Binder variants for a Cephalotus follicularis Zf-RVT domain-containing protein

Our target is a Zf-RVT domain-containing protein from Cephalotus follicularis, possibly a single domain of it: MVWREVLLMCNIVRPLLSWAEEVLWMSTHARGSAFHHTVRRLAFAATVYHLWMERNRRCFMNAFLPCQEIIRLVKQDVCGKLASGNSYPSCDRYHSLCVNWGVPLVEVN

The starting binder is: SNELLGPFGERLDQLEPIFRALFTRDYSGEEALEIIKDEARKMSYEELKVLKALLFFLKDYLIAIHGGRVDIDEAMDFIAELMRQQ

Computed backbone of the complex, before any changes:
Amino acid sequence: MVWREVLLMCNIVRPLLSWAEEVLWMSTHARGSAFHHTVRRLAFAATVYHLWMERNRRCFMNAFLPCQEIIRLVKQDVCGKLASGNSYPSCDRYHSLCVNWGVPLVEVN
Amino acid sequence: SNELLGPFGERLDQLEPIFRALFTRDYSGEEALEIIKDEARKMSYEELKVLKALLFFLKDYLIAIHGGRVDIDEAMDFIAELMRQQ
């Protein structure tokens, strides 16, 4: 399950919800400018995008990607967008999140 | 597999015109915005609430993909107005 793994990579441990509930849950837990909120928003957006692309691939190209390949594309996309934005954290509390998403951790002290 | 698309699969089909407007370049930014507005007019209050939240989360990602081709803020404002009318 792609979305379950993405939630785990965001350090979110809870039962899966319906589509509507997942969107609304994020609206209360991924707002603002803090690094972990930005990661959650990008991860959700990339997941929706790549699942939509996979749907098109299956419908029009009679082909599919396995779950782990879709997760890799989401991870690559999120990591690339965080890196290009220069939004690296300056504190240790985000260390596990940076490891999960392959984002360099920059220490300012 | 079918478990891959799971609960998202049905919504990807139901929202296809909106996702096509957002994720492709099949339409101009103005055309895409009108498609989103047309789909929003068909929605209940609860569906509008979910769509508005979804657009908020997609905004930064869409800027990165398309450079802000579709005016997401105007779409969200339109949805908010529809919600006030219900």

All structures and outcomes here are computed rather than measured, with each edit's effect inferred from a predicted interface.

Step 1. The starting binder is our first template, the design to beat, and its third helix takes Lys49Leu and Tyr61His. Lys49 touches target Leu24, while Tyr61 lies against target Ala45, Ala46, Tyr49 and Lys81 and hydrogen-bonds to Asp77. The pair leaves predicted binding on par with the template, which we keep. Leu49 still meets Leu24, but His61 loses Lys81 and the hydrogen bond, so neither seems essential.

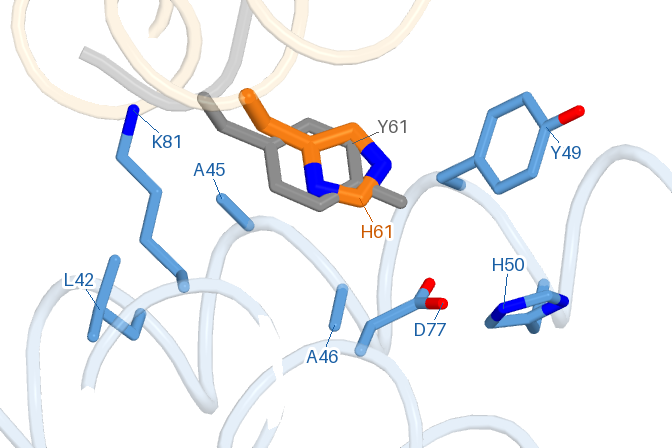
Binder Tyr61His near target Tyr49, Asp77 and Lys81, with the old side chain gray, the new one orange and target residues blue. In every panel, a dashed line is a polar contact in that particular model; the text counts only contacts that most of the models share.

Step 2. Now take Arg11Pro, in the first helix, with Tyr61Phe. Arg11 rests on target Trp19, and Tyr61 bonds to target Asp77. The predicted binding verdict is steady, and the template stays. Pro11 still touches Trp19, and Phe61 keeps target Ala45, Ala46 and Tyr49, where a ring without a hydroxyl apparently suffices.

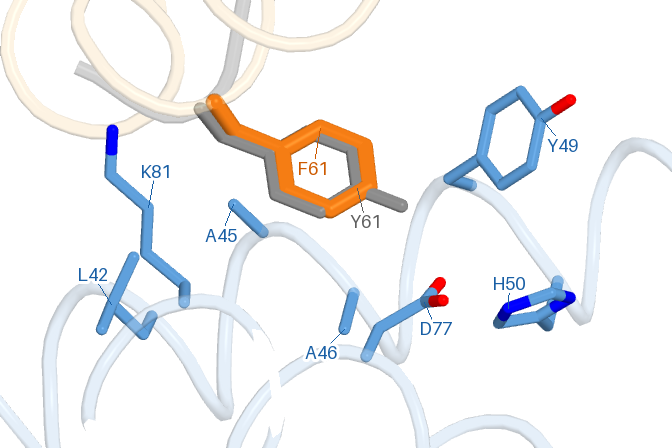
Binder Tyr61Phe beside target Ala45, Ala46, Tyr49 and Asp77.

Step 3. Lys49Met changes only the residue leaning on target Leu24. The modelled grip is no tighter or looser, so we leave the edit behind. Met49 keeps that contact, probably because methionine and the lysine stem offer similar nonpolar surfaces.

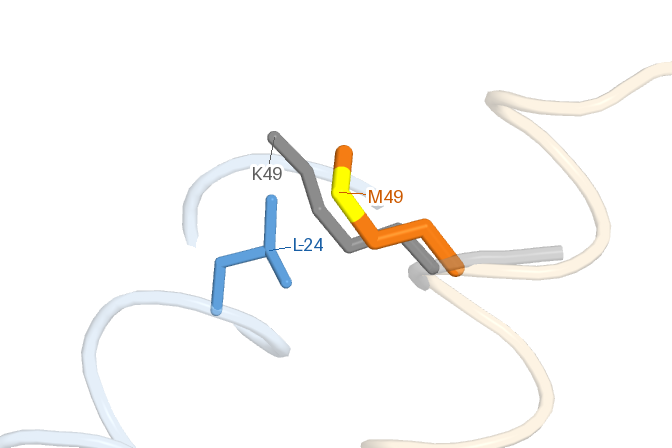
Binder Lys49Met next to target Leu24.

Step 4. Tyr61Phe, which removes the hydroxyl facing target Asp77, returns with Leu4Val in the opening loop. Leu4 touches target Glu54, Arg58, Cys67 and Ile70. We expect binding to match the template's, and neither edit is kept. Phe61 touches Asp77 without bonding, and the shorter Val4 reaches only Arg58 and Cys67, suggesting that leucine's extra reach adds little.

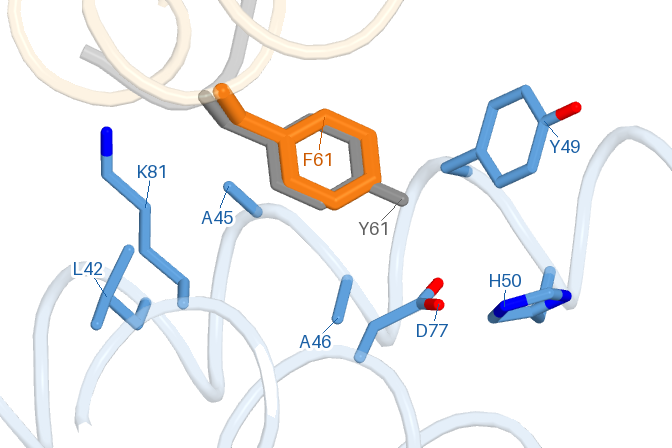
Binder Tyr61Phe among target Ala45, Tyr49, Asp77 and Lys81.

Step 5. Next come Pro7Met in the loop and Leu12Tyr in the first helix. Pro7 only grazes target Met1 and Trp19, while Leu12 sits on target Leu51 and Trp52. Computed binding holds steady, so the template stands. Met7 reaches target Trp3, Trp19 and Glu22, and Tyr12 hydrogen-bonds to the backbone of target Val48. Losses may offset these gains: binder Leu15 leaves Trp19, and binder Glu16 loses its hydrogen bond to Trp52.

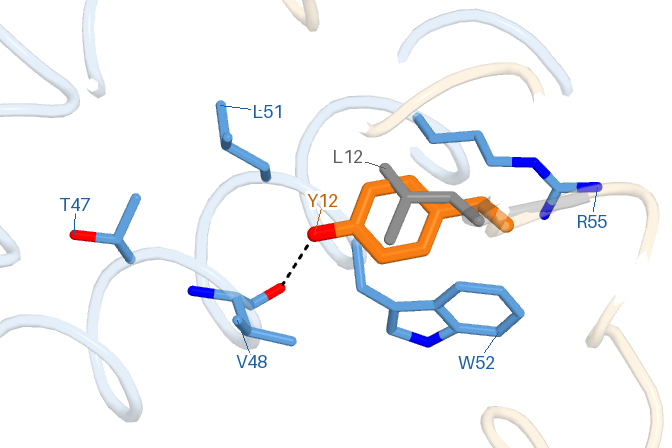
Binder Leu12Tyr with target Val48, Leu51, Trp52 and Arg55.

Step 6. Consider Leu5Phe in the loop with Phe56Ser in the third helix. Leu5 touches target Leu51, and Phe56 touches target Arg31. The predicted grip is tighter than before, and this variant becomes the template. Phe5 spans target Leu51, Glu54, Arg55 and Arg58, binder Leu4 gains a backbone hydrogen bond with target Val2, and Ser56 makes no lasting contact. The broad ring plausibly suits the carbon stems of those charged residues, though this step cannot separate the edits.

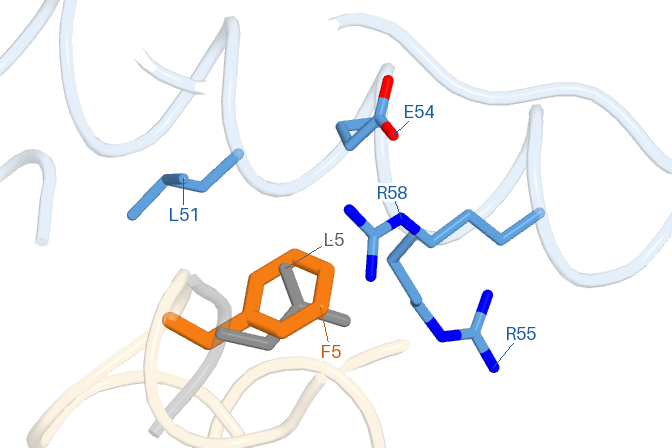
Binder Leu5Phe beside target Leu51, Glu54, Arg55 and Arg58.

Step 7. The new template takes Arg11Pro and Ser56Phe. Arg11 lies on target Trp19, while Ser56 has no regular partner. The binder is predicted to equal the template, which we retain. Pro11 keeps Trp19, and Phe56 merely brushes target Arg31. That points to Phe5 as the source of the previous gain, although the proline clouds the comparison.

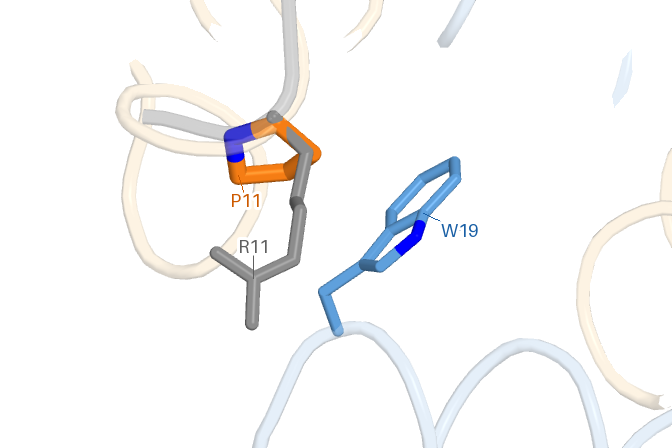
Binder Arg11Pro next to target Trp19.

Step 8. Leu4Val now comes alone, replacing a loop residue that bonds to the backbone of target Val2 and touches Cys67 and Ile70. The verdict on predicted binding is unchanged, as is the template. Val4 makes only glancing contacts and loses the bond, which therefore looks dispensable.

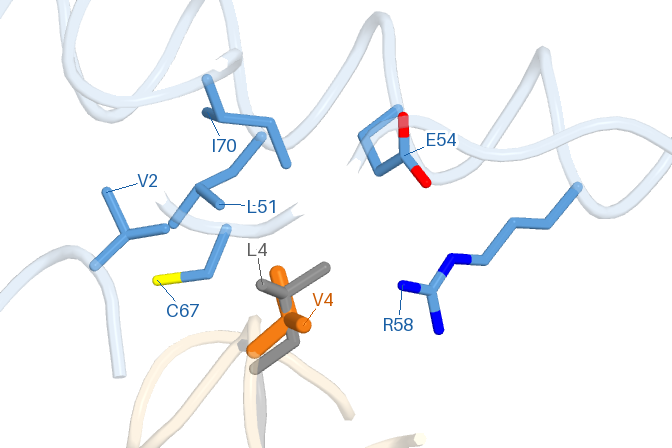
Binder Leu4Val near target Val2, Cys67 and Ile70.

Step 9. Leu4Asn joins Arg11Pro. Leu4 meets target Val2, Cys67 and Ile70, and Arg11 meets target Trp19. The modelled grip is about the same, and we carry neither forward. Polar Asn4 just skims target Met1 and Val2 while Pro11 stays on Trp19, so both positions appear tolerant.

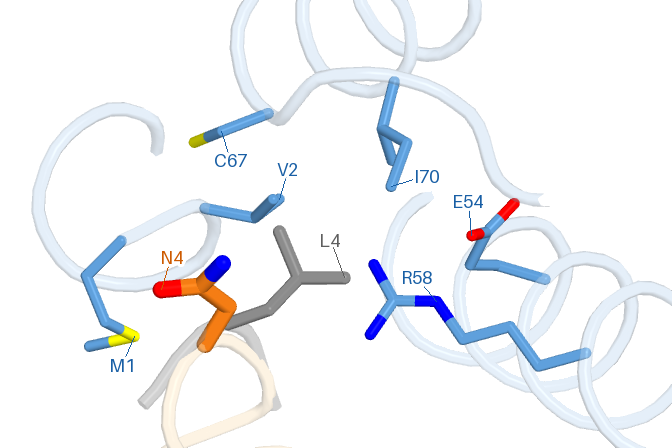
Binder Leu4Asn with target Met1, Val2, Cys67 and Ile70.

Step 10. Phe8Ile and Phe23Val sit at opposite ends of the first helix. Phe8 nestles among target Trp3, Trp19, Phe44, Thr47 and Leu51, and Phe23 covers target Val48, Tyr49 and Trp52. Together they make predicted binding inferior to the template's, so we drop them. Ile8 gains Val48 but loses Phe44 and Thr47, and Val23 loses Val48. Smaller, branched side chains probably fill this aromatic surface less well, though either edit could be responsible.

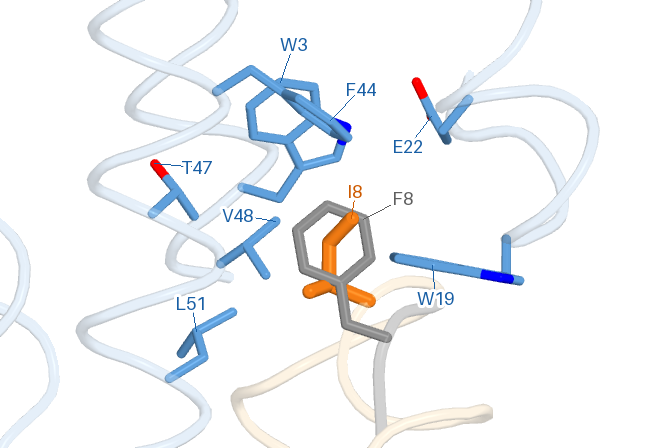
Binder Phe8Ile among target Trp3, Trp19, Phe44, Val48 and Leu51.

Step 11. Here we have Phe5Tyr and, in the first helix, Glu16Gln. Phe5 spans target Leu51, Glu54, Arg55 and Arg58, while Glu16 hydrogen-bonds to target Trp52 and forms a salt bridge with Arg55. The computed verdict is steady binding, with no change of template. Tyr5 keeps only Leu51 and Arg55. Neutral Gln16 loses the salt bridge but bonds to target Trp52 and Asn56, which may compensate.

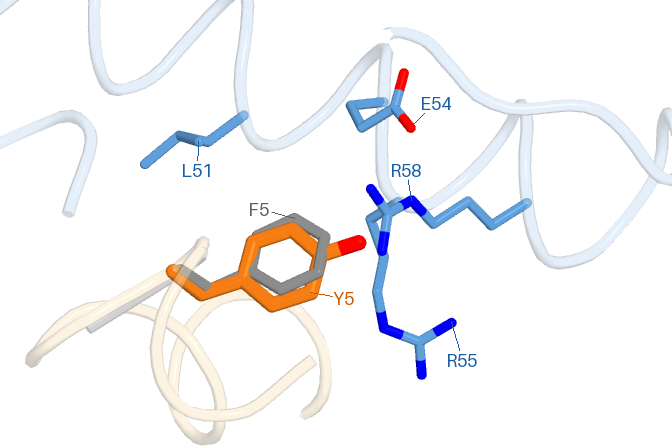
Binder Phe5Tyr beside target Leu51, Glu54, Arg55 and Arg58.

Step 12. Arg11Leu removes a charge from the first helix where it meets target Trp19. The expected grip is neither tighter nor looser, so Arg11 stays. Leu11 keeps that contact, and binder Pro7 and Glu10 reach Trp19 as binder Phe8 and Leu54 leave it. The charge seems unnecessary here.

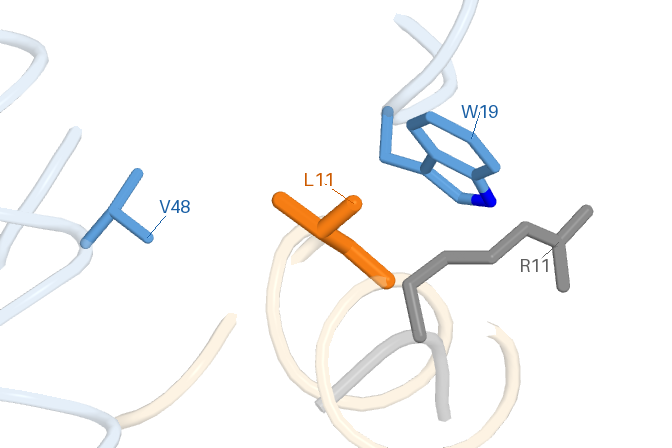
Binder Arg11Leu alongside target Trp19.

Step 13. Phe8Arg and Phe23Ile replace the rings lying, respectively, by target Trp3, Trp19 and Leu51 and by target Val48, Tyr49 and Trp52. Predicted binding falls below the template's, and both are discarded. Arg8 finds no stable contact, Ile23 loses Val48, and the binder shifts, moving its Leu4 onto target Trp3, Trp19 and Glu22. Burying a charge in that nonpolar site is probably costly, but Ile23 may contribute too.

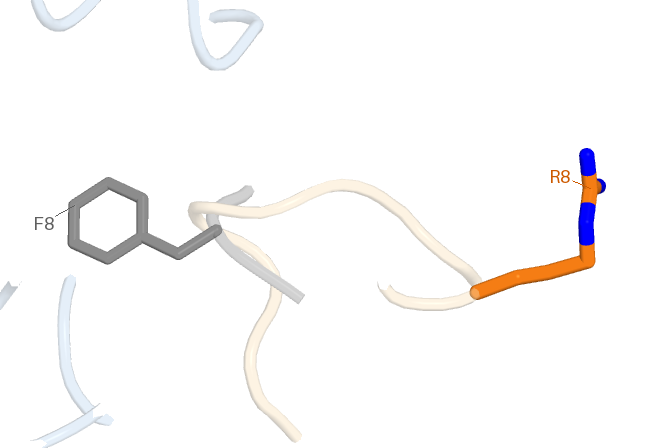
Binder Phe8Arg, with the old binder laid onto the new pose and no target residue near enough to draw.

Step 14. Pro7Met comes with its neighbour, Phe8Tyr. Pro7 now touches target Ser18, and Phe8 occupies the site lined by target Trp3, Trp19, Phe44, Thr47 and Leu51. Modelled binding worsens, so we keep the template. Met7 holds Ser18, but Tyr8 retains only Trp19 and Leu51. The hydroxyl may fit poorly in this greasy site, though Met7 cannot be ruled out.

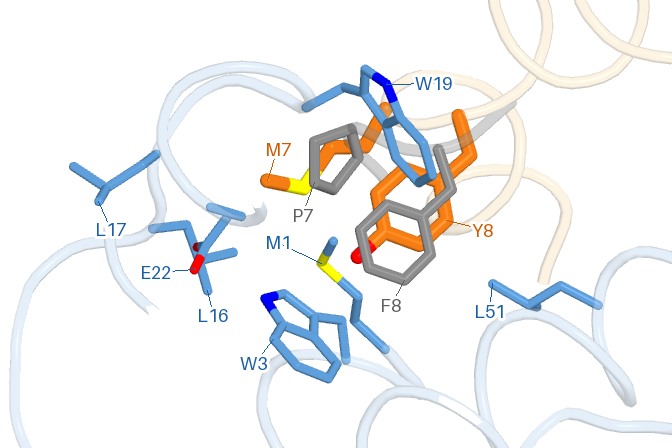
Binder Phe8Tyr and Pro7Met near target Trp3, Trp19, Glu22 and Leu51.

Step 15. Now pair Phe5Asp with Val50Ser in the third helix. Phe5 covers target Leu51, Glu54, Arg55 and Arg58, and Val50 rests against target Ala20, Val23 and Leu24. The predicted grip is looser, and neither edit survives. Asp5 has no lasting contact, Ser50 makes only faint ones, and binder Leu4 loses target Val2 and Ile70. Small polar residues likely sacrifice nonpolar packing, but we cannot divide the cost between the sites.

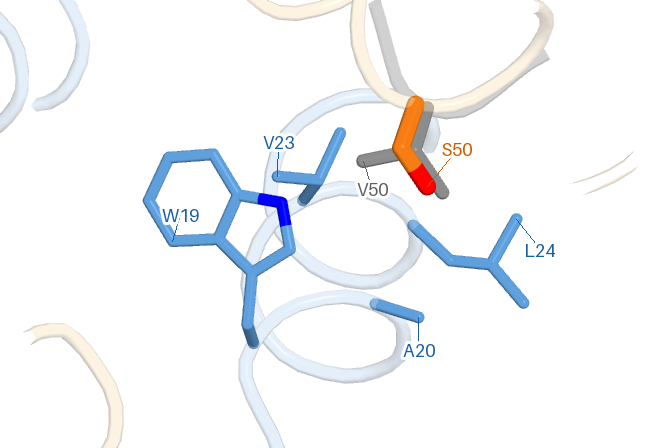
Binder Val50Ser with target Trp19, Ala20, Val23 and Leu24.

Step 16. The loop takes Leu4Val and Gly6Glu. Leu4 contacts target Val2, Cys67 and Ile70, while Gly6 hardly reaches target Met1. Binding is predicted to be level with the template, which remains. Val4 touches the target only lightly and Glu6 settles against Met1, again suggesting a forgiving part of the loop.

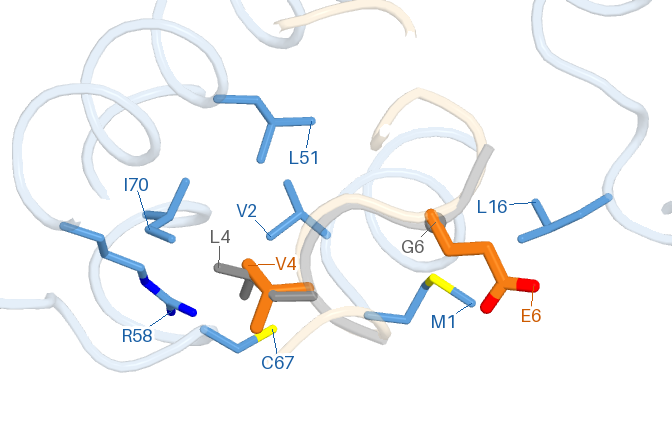
Binder Leu4Val and Gly6Glu near target Met1, Val2, Cys67 and Ile70.

Step 17. Phe57Leu changes a third-helix residue lying against target Met26, Ser27, Arg41 and Phe44. The predicted binding verdict is improved, and we adopt the edit. Leu57 exchanges Arg41 for target Val23, binder Asp60 forms a salt bridge with Arg41, and binder Phe8 and Leu58 gain target Val48 and Phe44, respectively. The smaller side chain may let the helix settle while freeing the arginine to pair.

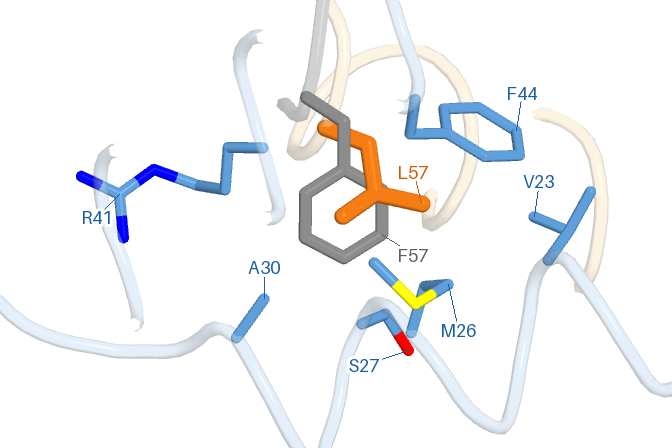
Binder Phe57Leu among target Val23, Met26, Ser27, Arg41 and Phe44.

The best design carries Leu5Phe, Phe56Ser and Phe57Leu, and its confidently predicted interface ranks far above the start: SNELFGPFGERLDQLEPIFRALFTRDYSGEEALEIIKDEARKMSYEELKVLKALLSLLKDYLIAIHGGRVDIDEAMDFIAELMRQQ

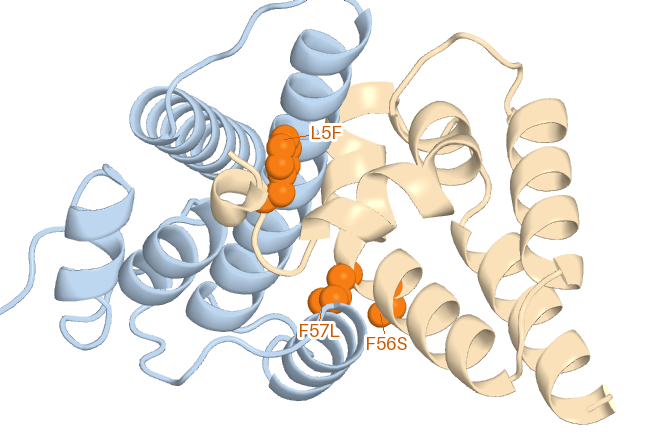
The whole final complex, with the target pale blue, the binder pale orange and side chains that differ from the start as orange spheres.

So what does this target want? The predictions favor nonpolar cover over its helices, especially around target Trp19, Phe44, Val48, Leu51 and Trp52. On the binder, that means an aromatic ring at position 5, phenylalanine at 8 and 23, a nonpolar residue such as valine at 50, and leucine over phenylalanine at 57. Only that last preference rests on a lone edit. Around this core, binder Asp13 and Glu16 pair with target Arg55, and binder Asp60 with target Arg41.

Binder positions 4, 11 and 49 appear flexible, and 61 accepts each ring tried. The predictions favor avoiding charge or a hydroxyl at 8, smaller branched residues at 8 and 23 together, and small polar residues at 5 and 50 together.